Student: The target is an HNH nuclease domain-containing protein from Bacillota.
Target sequence: MTGRYKRIVINGKSILEHRYIMQQYIGRELHSYEQVHHINGNRFDNRIENLMIVTQKEHDEIHKWKYSKTKHCVICGKEFEPYESKRKAGKVCSKECKIKLDIIHASKRKRPIVQMDMNGNTIQRWDSARDCMNNTGFFESNICKCCNGKICSYKGYVWKYA
Starting binder sequence: SLRAVFRRQFREEVRRDPELRAAVRPDPDGLQRLKRLFVLVYYRLGGSSDRPVDTMAEAMPELRREAEAIAREA
The structures are computed models, and each effect on binding is a computational call too, based on how a structure prediction model rates the interface; nothing here is measured.

Student: Position 56 of the binder is a methionine in helix 4. Does Met56Ala impair binding of this binder to the target?

Tutor: Yes, predicted binding is heavily impaired, and the starting sequence remains the working design. There, Met56 rests against the target's Ile39. With alanine, the model no longer places the binder with confidence, so there are no new contacts to read. A likely reason is size: alanine has too little greasy surface to replace methionine's contact with isoleucine.

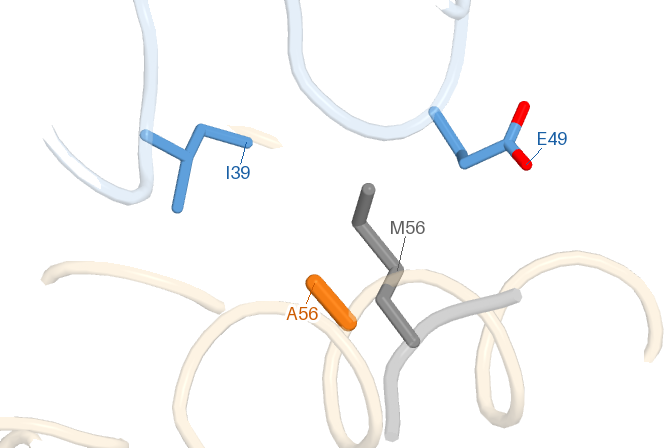
The Met56Ala edit up close, with the old side chain in gray, the new one in orange, and the target's Ile39 and Glu49 in blue. Throughout, dashed lines are the polar contacts of just the one model drawn; some don't hold up in repeat predictions, and the text doesn't count them.

Student: I need a binder at least as good as the working design. Pro52 is also in helix 4. Does the Pro52Ala variant clear that bar?

Tutor: Yes, and it is predicted to surpass it, so Pro52Ala is carried forward. Pro52 leans on the target's Ile39, while Ala52 only grazes it. In the same model, the binder's Tyr43 gains a hydrogen bond from its side chain to the backbone of Ile39. That new polar contact may more than repay the lost packing, though the contacts can't prove it.

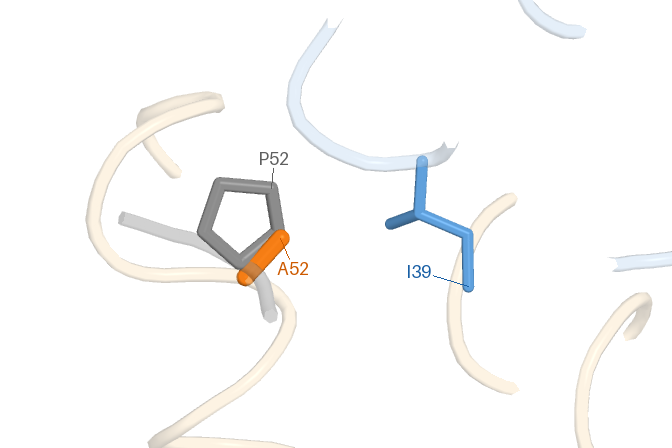
Close-up of the Pro52Ala edit beside the target's Ile39.

Student: Leu31 sits in helix 3. Is Leu31Ile a favourable change for binding the target?

Tutor: Neutral, by the prediction: neither favourable nor harmful, and the working design stays as it is. Leu31 makes only slight contact with the target's Tyr25, and Ile31 does the same. The two side chains are equally greasy and equal in size, so little changes at what seems to be the edge of the interface.

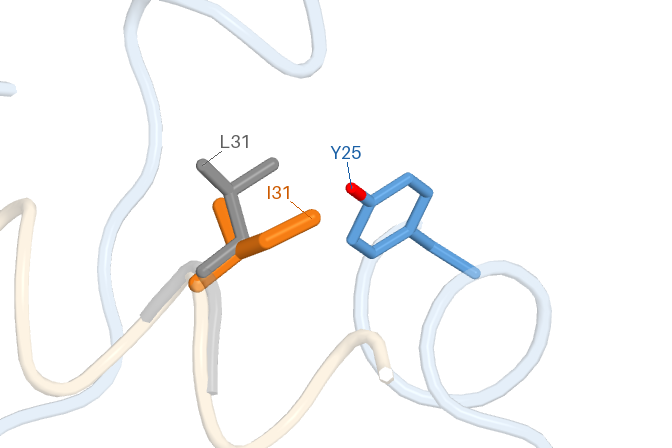
Close-up of the Leu31Ile edit near the target's Tyr25.

Student: The next variant has two edits, Arg8Lys in helix 1 and Gln32Glu in helix 3. Does the pair impair binding?

Tutor: Yes, predicted binding is impaired, and neither edit is kept. Arg8 lightly touches the target's Val74 and Ile75, and Lys8 has no steady contact. Gln32 packs against Met22 and Ile53 and hydrogen-bonds to the backbone of Ile53. Glu32 keeps both contacts with Ile53 but loses Met22. A negative charge probably suits this partly greasy spot less well than a neutral amide, but the edits come together, so the blame can't be divided.

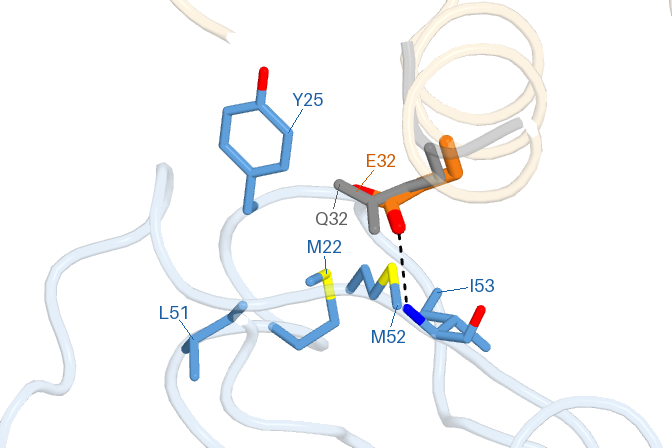
Close-up of the Gln32Glu edit, with the target's Met22, Tyr25, Leu51, Met52 and Ile53.

Student: At position 29, in helix 3, Asp29Glu keeps the negative charge and lengthens the side chain. Does this variant at least match the working design?

Tutor: Yes, and it is predicted to do better, so Asp29Glu joins Pro52Ala in the working design. Asp29 forms a salt bridge with the target's Arg28, and Glu29 forms one too. Glu29 also lies close to the binder's own Glu34, a like charge that would not be expected to help. The listed contacts therefore don't explain the gain; they show only that the pairing with Arg28 survives.

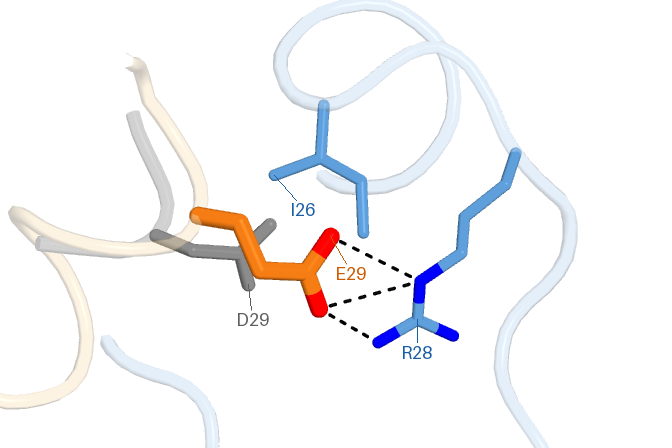
Close-up of the Asp29Glu edit, with the target's Ile26 and Arg28.

Student: Arg3 is in the loop before helix 1. Is Arg3Tyr favourable?

Tutor: Neutral, as far as the prediction goes, and the edit is not carried forward. Arg3 has no steady contact with the target, and neither does Tyr3 in this variant. A side chain that meets nothing on the target has little chance to alter the interface directly.

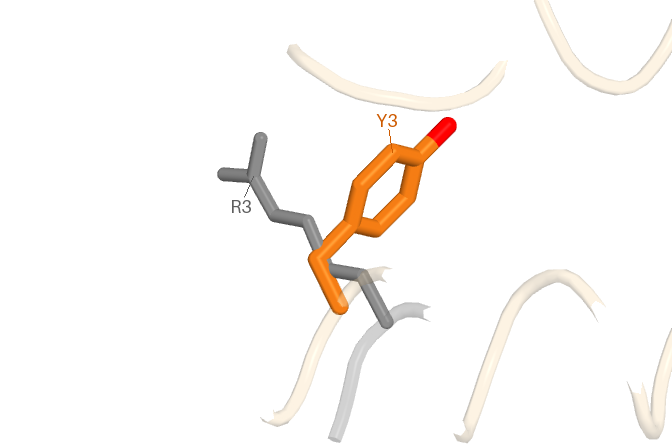
Close-up of the Arg3Tyr edit, where no target residue is close enough to be drawn.

Student: Asp50Glu, in helix 4, is another acid-for-acid swap. Does it impair binding?

Tutor: No; predicted binding is left about the same, and the working design keeps Asp50. Neither Asp50 nor Glu50 holds a steady contact with the target. Elsewhere, the binder's Arg36 loses its packing against the target's Val54, apparently at little cost. With the charge unchanged and no partner at this position, a small effect is unsurprising.

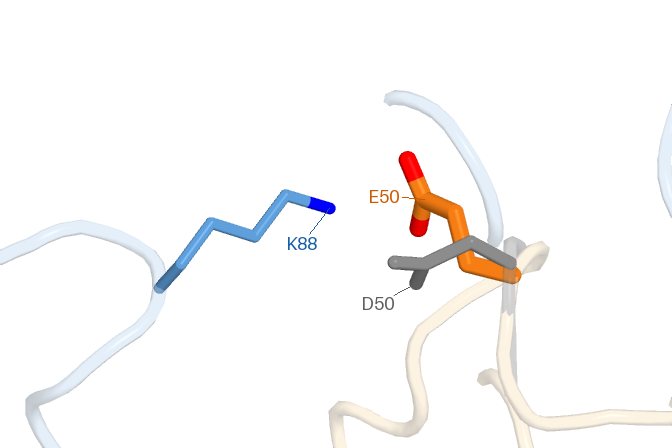
Close-up of the Asp50Glu edit, with the target's Lys88.

Student: Now two edits in helix 4, Asp50Gln and Met56Asp. Does this variant hold up against the working design?

Tutor: No, it falls far short in the prediction, and both edits are dropped. Gln50 does gain a hydrogen bond to the target's Asn40. Met56, however, packs on Ile39, whereas Asp56 only brushes Glu49. Replacing a greasy side chain with a negative one, next to a target residue that is itself negative, is a plausible cause. Met56Ala alone is also predicted to be very harmful, which points the same way, but this pair doesn't separate its two edits.

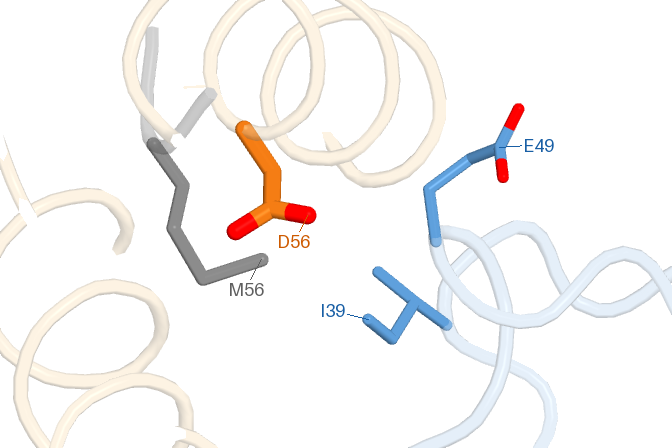
Close-up of the Met56Asp edit, with the target's Ile39 and Glu49.

Student: Tyr43 is in helix 3, and Tyr43Trp exchanges one aromatic side chain for a larger one. Is it a favourable edit?

Tutor: Unfavourable, according to the prediction, so Tyr43 stays. Tyr43 packs on the target's Ile62, Trp65 and Lys66, and its side chain hydrogen-bonds to the backbone of Ile39. Trp43 keeps only the packing on Ile62. Nearby, Gln32, Val39 and Leu40 each lose a contact, although Lys35 gains one with Ile39. Tryptophan's bulk may fit poorly here, so being aromatic does not seem to be enough.

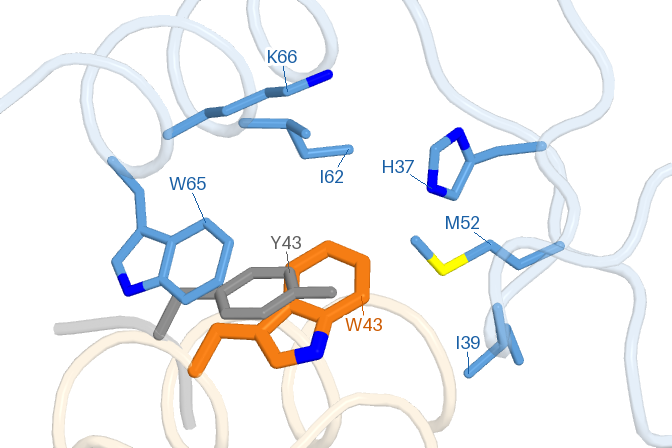
Close-up of the Tyr43Trp edit, with the target's His37, Ile39, Met52, Ile62, Trp65 and Lys66.

Student: The next variant joins Arg36Asn in helix 3 with Val53Asn in helix 4. Does it impair binding?

Tutor: Yes, predicted binding is impaired, and the working design is unchanged. Arg36 has a salt bridge with the target's Glu58 and packs on Val54. Asn36 makes hydrogen bonds to Glu58 and to the backbone of Ile53, but it carries no charge for a salt bridge. Val53 packs on Ile39, Glu49 and Asn50, while Asn53 keeps only Asn50, now with a hydrogen bond. Less charge pairing and less greasy contact could each contribute, and the variant can't say which matters more.

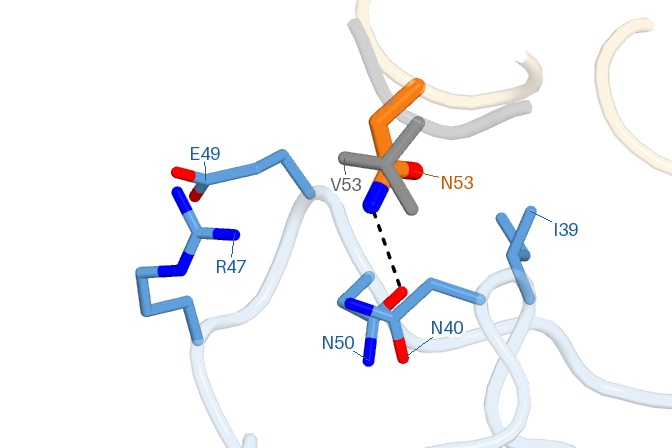
Close-up of the Val53Asn edit, with the target's Ile39, Asn40, Arg47, Glu49 and Asn50.

Student: Two more edits in helix 3: Glu29Gly and Lys35Glu. Does this variant match the working design?

Tutor: No, it is predicted to be far worse, and neither edit is kept. The model finds no placement it trusts, so only the old contacts can be read. Glu29 pairs with the target's Arg28. Lys35 hydrogen-bonds to the backbone of Ile48 and Leu51 and packs on Met52. Glycine has no side chain to pair with Arg28, and glutamate reverses the charge at 35. Either loss could hurt, and the variant does not isolate them.

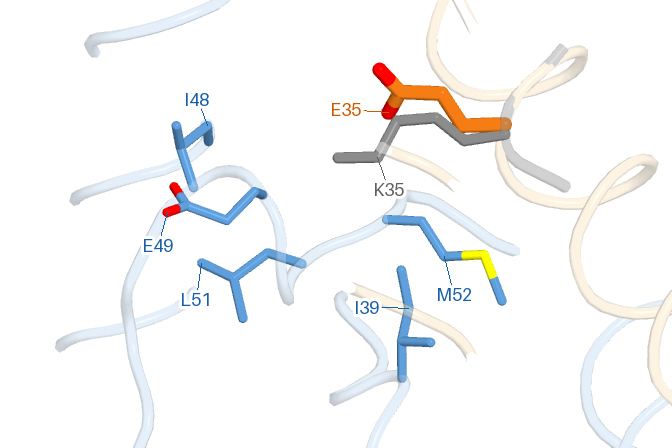
Close-up of the Lys35Glu edit, with the variant laid onto the earlier design's pose and the target's Ile39, Ile48, Glu49, Leu51 and Met52 shown.

Student: What about position 29 alone, with the charge reversed? Is Glu29Arg favourable?

Tutor: No, it is predicted to be unfavourable, and Glu29 remains. Its salt bridge with the target's Arg28 gives way to two positive charges near each other. The binder's Arg44 also loses a salt bridge with the target's Glu61. Repulsion at Arg28 is the simplest reading.

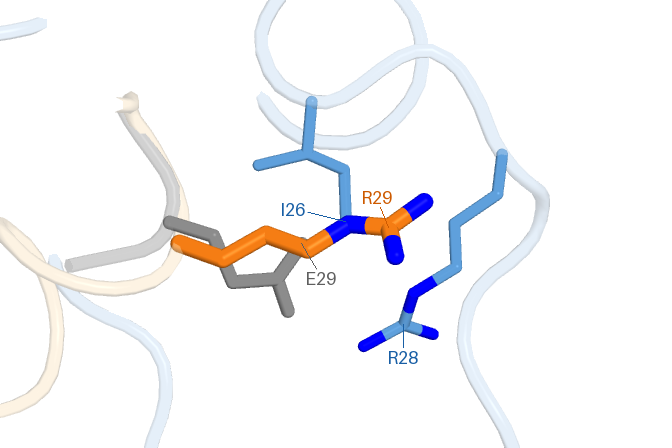
Close-up of the Glu29Arg edit, with the target's Ile26 and Arg28.

Student: Arg3Tyr now returns, together with Arg7Phe in helix 1. Does this pair impair binding?

Tutor: No, it is predicted to improve binding, and both edits enter the working design alongside Pro52Ala and Asp29Glu. This time Tyr3 packs on the target's Val74, Leu101, Ile104 and His105, and hydrogen-bonds to His105. Ser1 gains a hydrogen bond to Lys108, and Val5 reaches Ile75 and Cys76, while Arg44 loses its salt bridge with Glu61. Phe7 itself has no steady contact with the target. Arg3Tyr alone is neutral, so the gain depends on Arg7Phe being present; with Arg7Phe never tried alone, the contacts don't show how it helps.

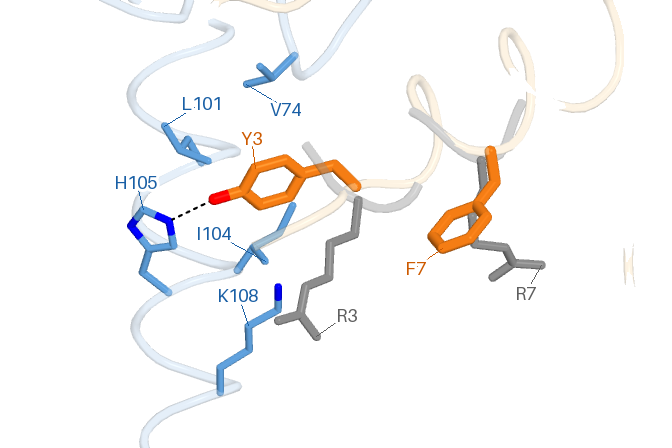
Close-up of the Arg3Tyr and Arg7Phe edits, with the old binder laid onto the new pose and the target's Val74, Leu101, Ile104, His105 and Lys108 shown.

Student: Leu45 is in helix 3. Does Leu45Gln meet the standard of this working design?

Tutor: No, it falls short in the prediction, so Leu45 stays. Leu45 packs on the target's His72 and Val74, and Gln45 keeps only Val74. Tyr3 also loses its packing on Val74, Leu101 and Ile104, although Arg44 regains its salt bridge with Glu61. A polar amide is probably a poorer match than leucine for this greasy contact.

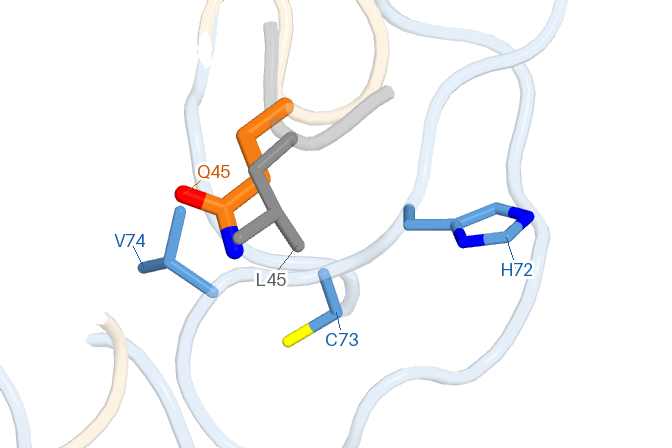
Close-up of the Leu45Gln edit, with the target's His72, Cys73 and Val74.

Student: Next come Val5Leu in helix 1 and Tyr43Met in helix 3. Is the combination favourable?

Tutor: No, strongly unfavourable by the prediction, and both edits are left out. Val5 packs along the target's Val74, Ile75, Cys76 and Gly77, but Leu5 touches only Val74. Met43 packs on Lys66 alone, losing Ile62, Trp65 and the hydrogen bonds to Ile39 and Lys71. Tyr3 loses most of its packing as well. Methionine has no hydroxyl to bond with the Ile39 backbone, which may be part of the cost, but the two edits' shares remain unknown.

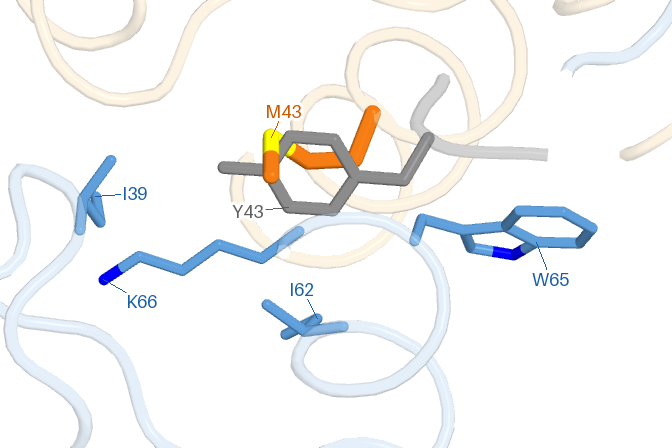
Close-up of the Tyr43Met edit, with the target's Ile39, Ile62, Trp65 and Lys66.

Student: Leu31Phe and Leu40Phe put two aromatic side chains into helix 3. Do they impair binding?

Tutor: Yes, predicted binding is impaired, and both leucines stay. Phe31 loses Leu31's slight touch on the target's Tyr25. Leu40 packs on Glu61 and Ile62, whereas Phe40 packs on Glu61 and Trp65. Farther away, Ser1 loses its hydrogen bond to Lys108, and Val5 loses Ile75 and Cys76. The larger rings may shift the binder slightly, but the contacts don't settle that or single out one edit.

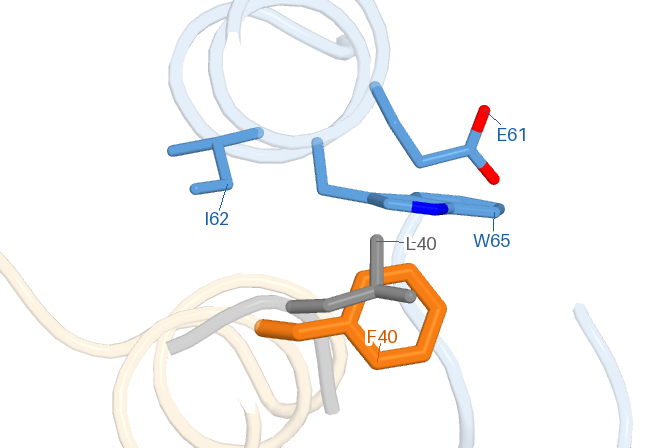
Close-up of the Leu40Phe edit, with the target's Glu61, Ile62 and Trp65.

Student: Val53 comes up again, this time as Val53Pro. Is this variant at least as good as the working design?

Tutor: No, it is predicted to be far worse, and Val53 stays. Val53 packs on the target's Ile39, Glu49 and Asn50; with proline, the model has no placement it trusts. Proline tends to disrupt a helix, because its backbone nitrogen has no hydrogen to bond with, and that probably matters here in helix 4.

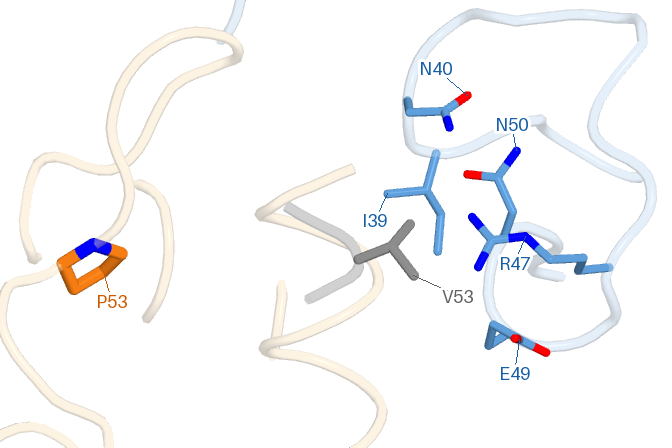
Close-up of the Val53Pro edit, with the variant laid onto the earlier design's pose and the target's Ile39, Asn40, Arg47, Glu49 and Asn50 shown.

Student: Which design finishes as the best, and how does it compare with the start?

Tutor: It is the one carrying Arg3Tyr, Arg7Phe, Asp29Glu and Pro52Ala, and it is predicted to be far better than the starting design.
Final binder sequence: SLYAVFFRQFREEVRRDPELRAAVRPDPEGLQRLKRLFVLVYYRLGGSSDRAVDTMAEAMPELRREAEAIAREA

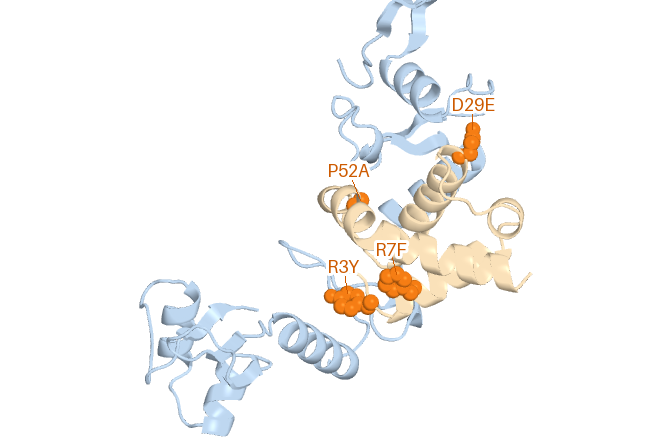
The whole final complex, with the target in pale blue, the binder in pale orange, and the side chains that differ from the start as orange spheres.

Student: So what does this target want from a binder?

Tutor: The predictions favor greasy side chains around the target's Ile39. Met56 matters most clearly, since alanine alone is very costly there. Val53 belongs to the same patch: proline is very harmful, and asparagine does poorly in a pair. Position 52 is different, as alanine beats proline despite touching Ile39 less.

Position 43 favors tyrosine, which combines packing on Ile62, Trp65 and Lys66 with a hydrogen bond to the Ile39 backbone. Tryptophan does worse, and methionine does much worse alongside Val5Leu. Leucine suits position 45, against His72 and Val74, better than glutamine does.

Charge should complement the target. Facing Arg28, position 29 favors glutamate over aspartate, and arginine is worse than glutamate. Lys35, Arg36 and Gln32 also look worth keeping, but their replacements are tried only in pairs, so that advice is less certain. The same caution applies to Val5 and Leu40.

At the binder's start, Tyr3 can reach Val74, Leu101, Ile104 and His105, but the predicted benefit appears only with Phe7. Positions 31 and 50 tolerate a close substitute, isoleucine and glutamate respectively, and offer little gain from it. What to avoid, then, is shrinking or charging the contacts at Ile39, placing a positive charge beside Arg28, and putting proline at position 53.